Designing an antibody Fv against a Desulfobotulus ATP-binding protein

The target, an ATP-binding protein from Desulfobotulus (possibly one domain of it): MKKIRVEAVLDKLETVLVFTGEEAEAAGLDPGKCIKLALVLEEAFVNICSYAYPEGSGITEIFCYTDESFFMVEIHDEGEAFNILSLPDPDTSLGIDEREIGGLGIHFIRKFTDKVTYRREENRNILSMHFGIH

The starting Fv, numbered sequentially along each chain: VH: QVQLLESGAVLARPGTSVKISCKASGFSITDDIMHWVKQRPGQGLEWIGGNDLEFGKIMYDPKFQGRVTITADTSTSTVFMELSSLRSEDTAVYYCARLEDVTRLYWGQGTLVTVSS VL: DIQMTQSPSSLSASVGDRVTITCKASQDIRYSLSWYQQKPEKAPKSLIYYTKYLADGVPSRFSGSGSGTDYTLTISSLQPEDFATYYCLQTKRYPLTFGGGTKVEIK

The two are predicted to dock like this:
């Protein structure tokens, strides 16, 4: 198990993507799944930066685990209770922000992970994502 | 294996329409976004539009909107692009392309459309 | 719209030369950049996707790098079959936009 701690700000997205990408490559995740991981983490981290700490900022911890079958990433924050998996599908009638390819929110996270779950424990939001190594 | 097979070359007169087909195999056209790209002789590549069948959304570059219609037939795994009111500047090769996982295009062989008076 | 500025528009090089082609995006595209090789009268061929991954069958002399707005294609030792036109493509936002292309010619 490896982890990093970063402030929940967009300036730290690069650090998160580099850390998780290196761990995924070391675990043997193929390039297609490494790309899916990066896209999913961008969406998840951006949501945490936007919603978890409405009055300021806080810490996120990103954990990477590997077993025989899966590469797993967990994102923990201590922000307000917020299940990003309960967000509605985007309204496609909205303006320029819907022009992002792969910016379809939670549907994108579900589509590109083999398993995704949310839990709230001891004032932490915990998003757990699984990618098959195959 | 992924294959995109486009319909044959077209010689057309100005003011008419052309409909190009692109038959896909090796993947589902509902899983990836299918795109169309134009290349005039000796020129660069230019995106025309795309069809995201999963969300029922068709996107066009504004300069083509109004003259281009992108459609699909999932039962035959075929996408189409129809270009109307043809002009001489529409002489180009038209590529269909599959965008895999938001990052990688797979290209058809291209369809040459020649518009001459 | 994201503008892609590709440099140079053409270059002359000899077999064995190291060649560097750049693309600059008008805004952050977060690695959503790919490179294509096109020979005369042929469809473009996928070369590199998501900044750095080689497409199947692409020789290791090709490499890609970059982040944010600045991306680079490198050919470490140019071969006769590499004389072609190269395009970058951003797939971060609609409309999809290509760089203007770089024609690599024999010196």
């Amino acid at each position: 198990m490896k982890k990093i701690r970063v402030e929940a700000v967009l300036d730290k997205l690069e650090t998160v993507l580099v850390f998780t990408g290196e761990e995924a490559e070391a675990a043997g995740l193929d390039p297609g799944k490494c790309i899916k991981l990066a896209l999913v983490l961008e969406e998840a981290f951006v949501n945490i930066c936007s919603y978890a700490y409405p009055e300021g900022s806080g810490i996120t911890e990103i954990f990477c685990y590997t077993d025989e079958s899966f590469f797993m990433v967990e994102i923990h924050d201590e922000g307000e209770a917020f299940n990003i998996l309960s967000l509605p599908d985007p309204d496609t009638s909205l303006g320029i922000d819907e022009r992002e390819i792969g910016g379809l929110g939670i549907h994108f996270i579900r589509k590109f992970t083999d398993k995704v779950t949310y839990r709230r424990e001891e004032n932490r939001n915990i998003l757990s994502m699984h990618f098959g190594i195959h | 294996q992924v294959q995109l097979l486009e319909s044959g070359a077209v010689l057309a007169r100005p003011g008419t329409s052309v409909k190009i087909s692109c038959k896909a195999s090796g993947f589902s056209i509902t899983d990836d976004i299918m795109h169309w790209v134009k290349q005039r002789p000796g020129q660069g590549l230019e995106w025309i539009g795309g069809n995201d069948l999963e969300f029922g959304k068709i996107m066009y570059d504004p300069k083509f909107q109004g003259r281009v219609t992108i459609t699909a037939d999932t039962s035959t795994s075929t996408v189409f692009m129809e270009l109307s009111s043809l002009r001489s500047e529409d002489t180009a090769v038209y590529y269909c392309a599959r965008l895999e996982d938001v990052t990688r295009l797979y290209w058809g062989q291209g369809t040459l459309v020649t518009v001459s008076s | 719209d994201i503008q892609m500025t590709q440099s140079p528009s053409s270059l002359s090089a000899s077999v064995g030369d190291r060649v560097t082609i750049t693309c600059k995006a008008s805004q952050d595209i977060r690695y959503s950049l790919s490179w294509y090789q096109q020979k005369p009268e042929k469809a473009p061929k996928s070369l590199i996707y998501y900044t750095k991954y080689l497409a199947d069958g692409v020789p290791s002399r090709f490499s890609g790098s970059g982040s944010g707005t600045d991306y680079t294609l490198t050919i470490s030792s140019l071969q006769p079959e590499d004389f072609a036109t190269y395009y970058c493509l951003q797939t971060k936002r609609y409309p999809l936009t290509f760089g203007g292309g770089t024609k690599v010619e024999i010196k």

All structures and changes in binding described here come from prediction, not from measurement.

1. The first design, VH V102→G / VL P95→K, scores below the starting Fv. In CDR-H3, VH V102 lies against a hydrophobic patch formed by target L39, I101, F108 and F112, whereas glycine only grazes F112. VL P95 hardly reaches target R99, and the lysine finds no stable partner. The pose also shifts, and the salt bridge from VL D1 to target R99 is lost. Uncovering the patch is a likely cost, though removing a CDR-L3 proline may contribute. The starting Fv remains the current lead.

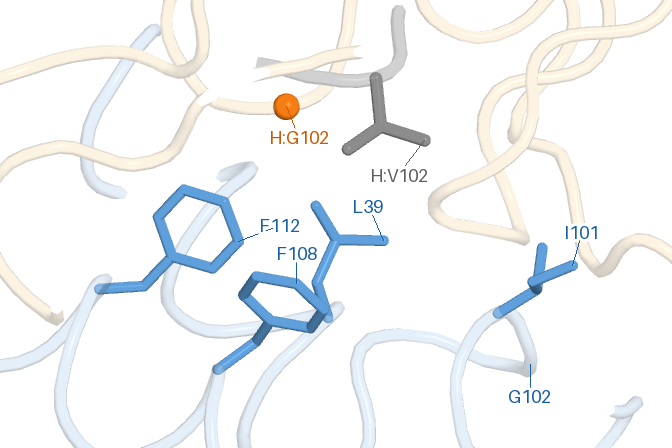
VH V102→G beside target L39, I101, F108 and F112, with the old side chain in gray, the new one in orange and target residues in blue. Throughout, dashed lines are the polar contacts of just the one model drawn; the text goes by what most predictions agree on, which may be fewer bonds.

2. With VH T103→F, computed binding goes up. The threonine only brushes target I35, while the larger, nonpolar phenylalanine packs against it. Nearby, VH D101 gains a salt bridge to target K36 and contact with F112, although VH V102 lets go of target L39. The benefit probably comes from both the new packing and this adjustment of CDR-H3. This design becomes the current lead.

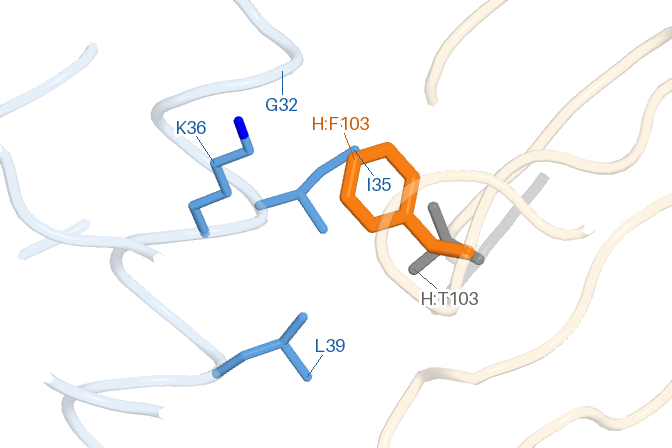
VH T103→F with target G32, I35, K36 and L39.

3. The pair VH K57→E / VL Y53→F is disfavored by the calculation. In CDR-H2, VH K57 gives up a hydrogen bond to the backbone of target E98, and the glutamate instead touches T92 and pairs with R99. In CDR-L2, VL F53 still covers target P31 and I35 but lacks the hydroxyl that bonded to E25. VL D1 also loses its salt bridge to target R99, and VL R93 trades target D97 for E100. The new charge pairs apparently fail to repay the losses, and neither swap is kept.

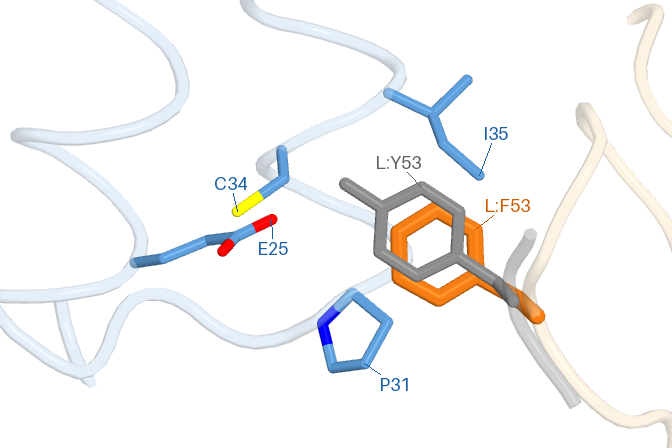
VL Y53→F with target E25, P31, C34 and I35.

4. VH V102→Y / VL R30→L scores above the current lead and replaces it. VH Y102 meets target I101, F108 and F112, as the valine did, but offers them a broad aromatic face. In CDR-L1, VL L30 forfeits the arginine's salt bridge to target E42, yet stays against L13 and E42 and reaches L17. VH F55 also picks up contact with target T92. Better burial of nonpolar surface is a plausible explanation, but the credit cannot be divided between the swaps.

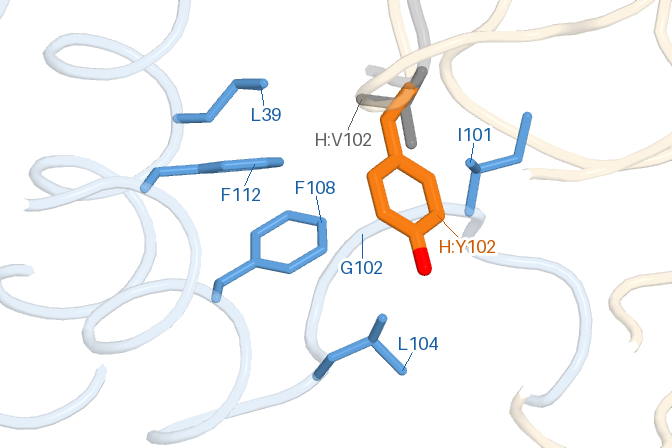
VH V102→Y with target L39, I101, G102, L104, F108 and F112.

5. The calculation favors VL Y31→F / VL Y49→D. VL F31 drops the tyrosine's hydrogen bond to target E14 but still packs on E14 and L17 and adds V18, while its neighbor VL L30 now touches E14 too. Framework position VL 49 only skims target I35 as either residue. The visible changes suggest that this helix suits a wholly nonpolar ring, though the aspartate may play a part. Both swaps go into the current lead.

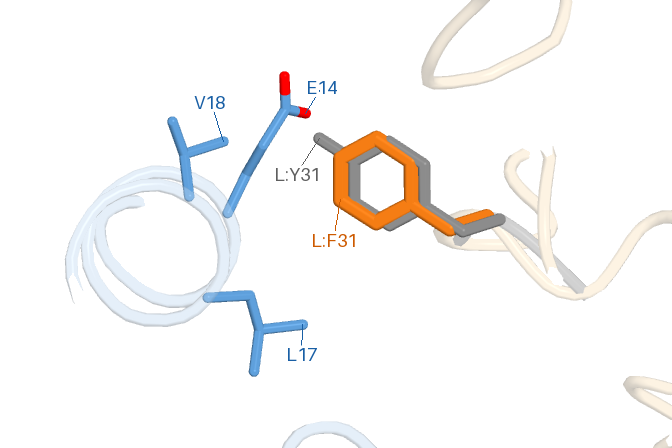
VL Y31→F with target E14, L17 and V18.

6. Computed binding falls steeply with VL L30→D. The leucine spans target L13, E14, L17 and E42. Aspartate keeps only the packing on L13 and puts a negative charge close to both glutamates, and VL Y94 loses a backbone hydrogen bond to target R99. Lost packing and charge repulsion probably compound each other. Leucine stays.

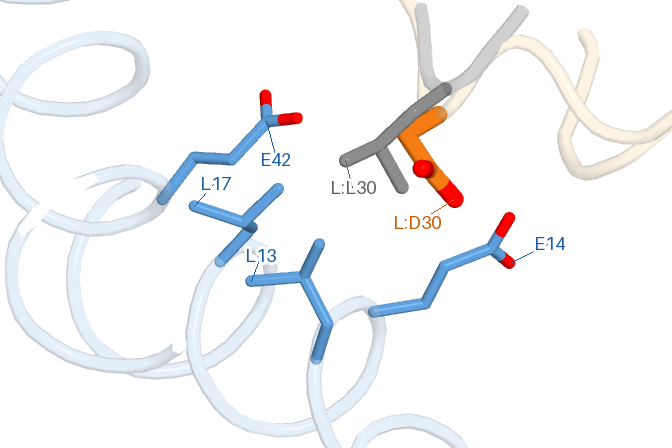
VL L30→D with target L13, E14, L17 and E42.

7. VL L30→K / VL L96→Y also scores far below the current lead. Lysine might seem a match for the nearby glutamates, but it forms no salt bridge and packs only on target L13. In CDR-L3, VL L96 rests on target I101, whereas the bulkier tyrosine makes no lasting contact. Across the interface, VH Y102 loses target I101, VH F55 loses L104 and VH K57 loses E98. Either swap could be behind this wider loosening, and both are dropped.

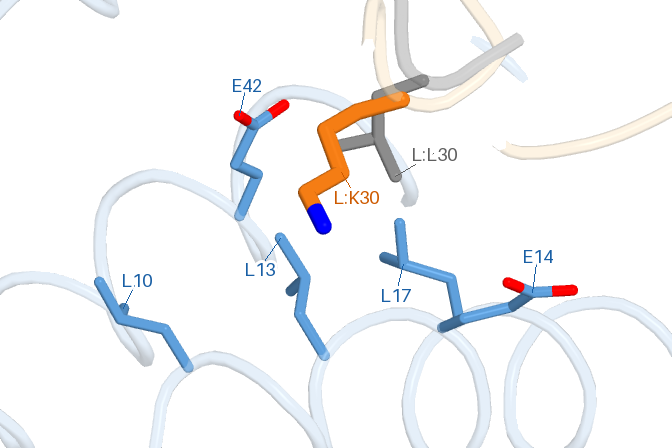
VL L30→K with target L10, L13, E14, L17 and E42.

8. VH F55→W leaves computed binding about where it was. The larger CDR-H2 ring keeps phenylalanine's packing on target L104 and H107 and extends to D89. That extra reach seems to add little, and the current lead keeps phenylalanine.

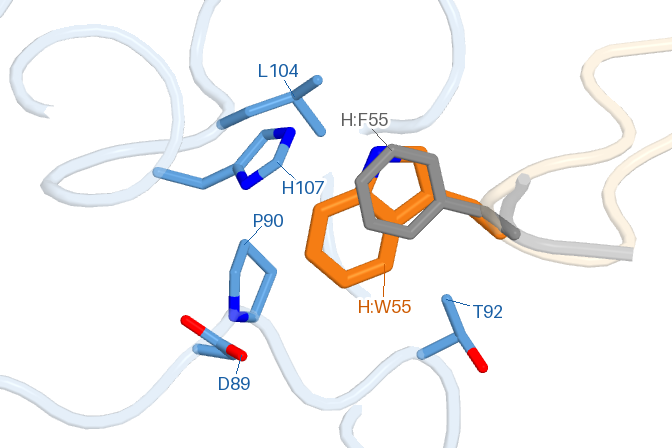
VH F55→W with target D89, P90, T92, L104 and H107.

9. With VL Y94→F, the calculation shows no clear preference. This CDR-L3 tyrosine packs on target R99 and I101 and makes backbone hydrogen bonds with R99, while phenylalanine retains only the I101 contact. The contacts do not explain why that loss costs so little, though the ring on I101 may be the useful part. Tyrosine is retained.

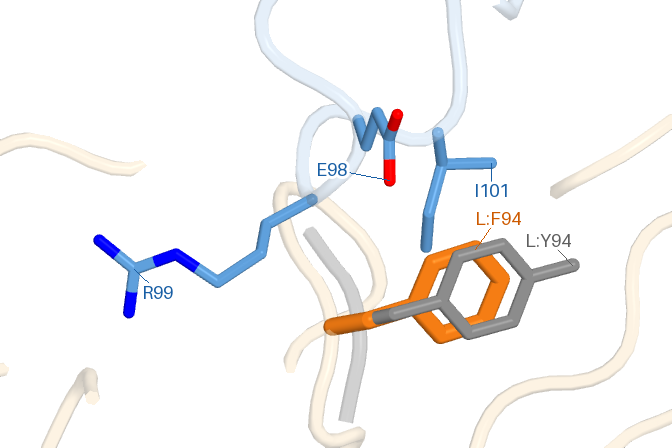
VL Y94→F with target E98, R99 and I101.

10. Computed binding goes down for VH Y102→M / VH F103→G. In the current lead, VH Y102 covers target I101, L104, F108 and F112. Methionine holds I101 and F108 and finds L39, but misses L104 and F112, and the glycine leaves target I35 without its VH partner. Removing both rings probably leaves CDR-H3 too lean for this surface, so neither swap is carried forward.

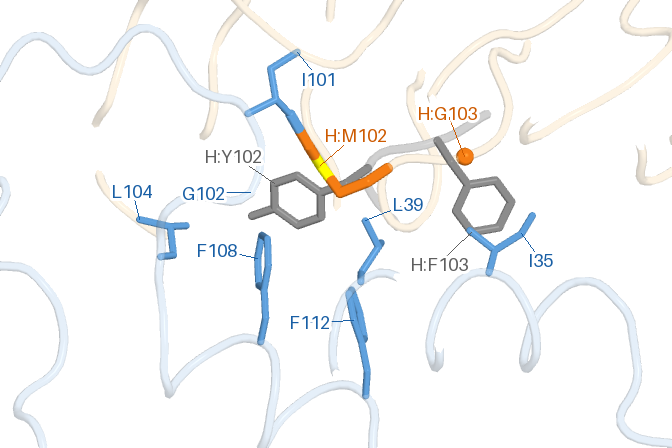
VH Y102→M / VH F103→G with target I35, L39, I101, L104, F108 and F112.

11. VL Y50→F scores about level with the current lead. Either ring at this CDR-L2 position packs on target I35 and A38, and the hydroxyl has no evident partner, which would explain why it is dispensable. The current lead is unchanged.

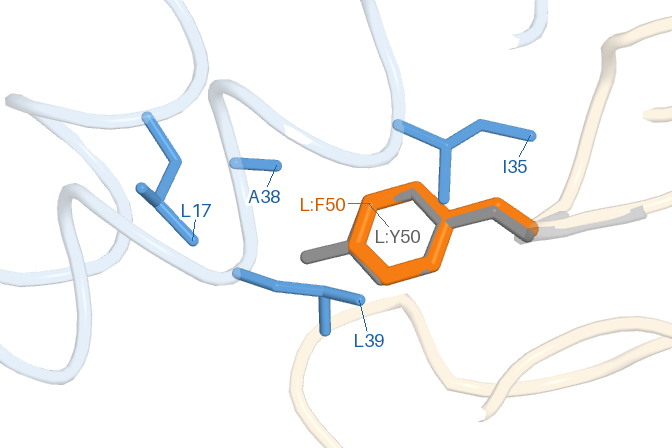
VL Y50→F with target L17, I35, A38 and L39.

12. VH Y102→P / VL L30→R is strongly disfavored by the calculation. Proline touches target L39 and F112 but abandons I101, L104 and F108. It may also reshape CDR-H3, since VH D101 loses packing on target K36 and F112. VL R30 restores the original salt bridge to target E42 at the expense of packing on E14, L17 and E42. That charge pair evidently cannot offset the combined losses, and both swaps are set aside.

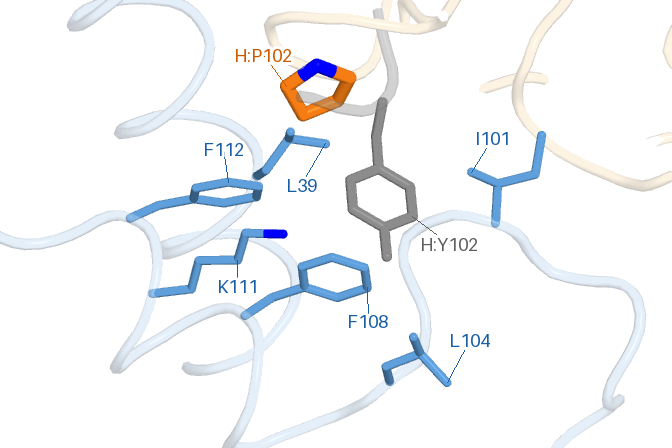
VH Y102→P with target L39, I101, L104, F108 and F112.

13. The design with VH D101→L / VH Y102→G scores below the current lead. VH L101 still touches target F112 but loses the aspartate's packing and salt bridge with K36. VH G102 makes only glancing contact with target I101, on which VH L99 now packs. As in design 1, glycine leaves the hydrophobic patch poorly covered, although the lost salt bridge may share the blame. Neither swap is adopted.

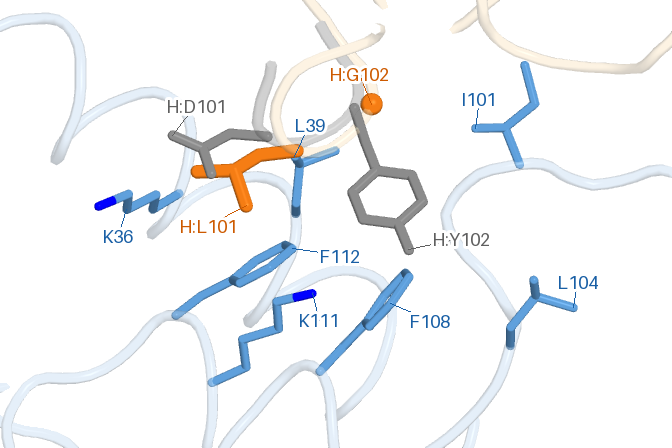
VH D101→L / VH Y102→G with target K36, I101, L104, F108 and F112.

14. VH F55→Y / VH Y102→F makes little difference to computed binding. VH Y55 sits on target L104 and H107 as before, and VH F102 keeps all the tyrosine's partners while adding target G102. Unless the swaps cancel out, the ring matters more than the hydroxyl at both sites. The current lead stands.

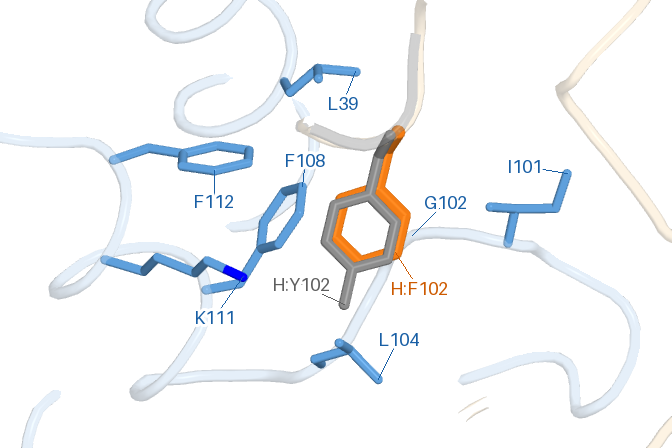
VH Y102→F with target I101, G102, L104, F108 and F112.

15. Computed binding holds roughly steady with VH E54→Q. The CDR-H2 glutamate hydrogen-bonds to target H107 and forms a salt bridge with K111, whereas glutamine merely brushes H107. VH F55 gains contact with target P90, which may compensate, or the polar bonds may be worth little against competing water. Glutamate stays.

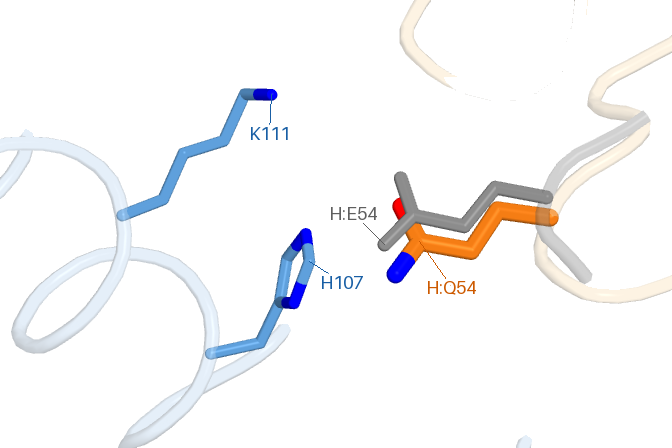
VH E54→Q with target H107 and K111.

16. VH K57→L / VL Y94→F is neither favored nor disfavored by the calculation. VH L57 exchanges the lysine's contacts with target T92 and E98 for packing on R99, and VL F94 again keeps only target I101. VL D1 and R93 lose hold of target R99, and VL L96 loses I101. The contacts do not account for the even result, but with design 9 it suggests that the bonds around R99 are negotiable. Neither swap is kept.

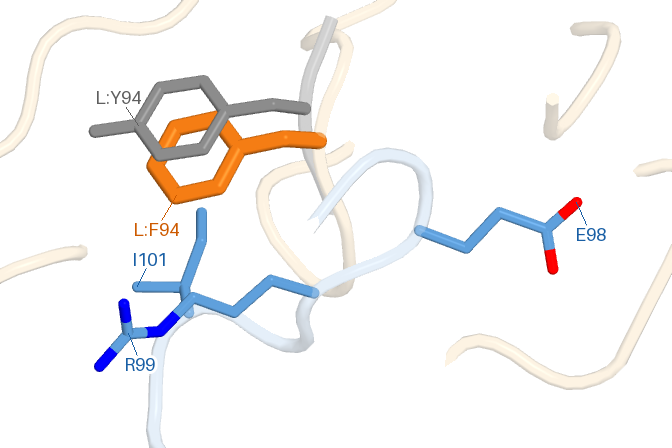
VL Y94→F with target E98, R99 and I101.

The best overall is design 5, which carries VH V102→Y / VH T103→F / VL R30→L / VL Y31→F / VL Y49→D. Its predicted binding is far better than that of the starting Fv, and its interface is modelled with confidence.

The final sequence: VH: QVQLLESGAVLARPGTSVKISCKASGFSITDDIMHWVKQRPGQGLEWIGGNDLEFGKIMYDPKFQGRVTITADTSTSTVFMELSSLRSEDTAVYYCARLEDYFRLYWGQGTLVTVSS VL: DIQMTQSPSSLSASVGDRVTITCKASQDILFSLSWYQQKPEKAPKSLIDYTKYLADGVPSRFSGSGSGTDYTLTISSLQPEDFATYYCLQTKRYPLTFGGGTKVEIK

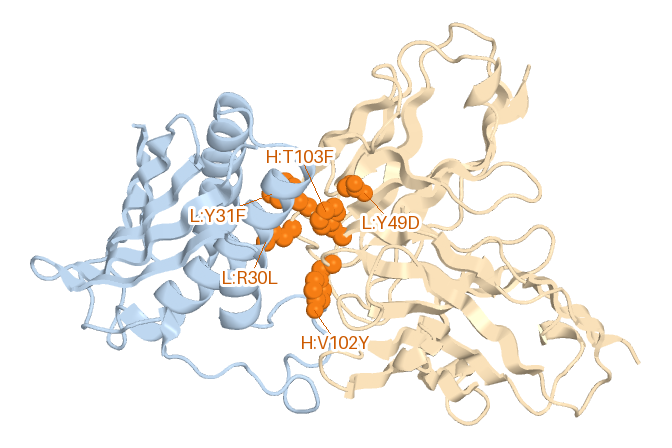
The final complex, with the target in pale blue, the Fv in pale orange and the side chains that differ from the start as orange spheres.

The predictions favor a binder that covers this target's nonpolar surfaces. CDR-H3 does best with tyrosine or phenylalanine at VH 102, over target I101, L104, F108 and F112, and with phenylalanine at VH 103, against target I35. CDR-L1 does best with leucine at VL 30 and phenylalanine at VL 31, along target L13, E14, L17 and V18. The aromatic rings tried at VH 55, VL 50 and VL 94 are about interchangeable, and the charges at VH 54 and 57 appear optional.

The predictions argue against charge at VL 30, above all aspartate, despite the polar look of the flanking target E14 and E42. Designs with glycine, proline or methionine at VH 102, or glycine at VH 103, also score lower, though each included another swap. With the same caveat, the calculation favors keeping VH D101 paired with target K36, the VL Y53 hydroxyl on target E25, and VL L96 against target I101.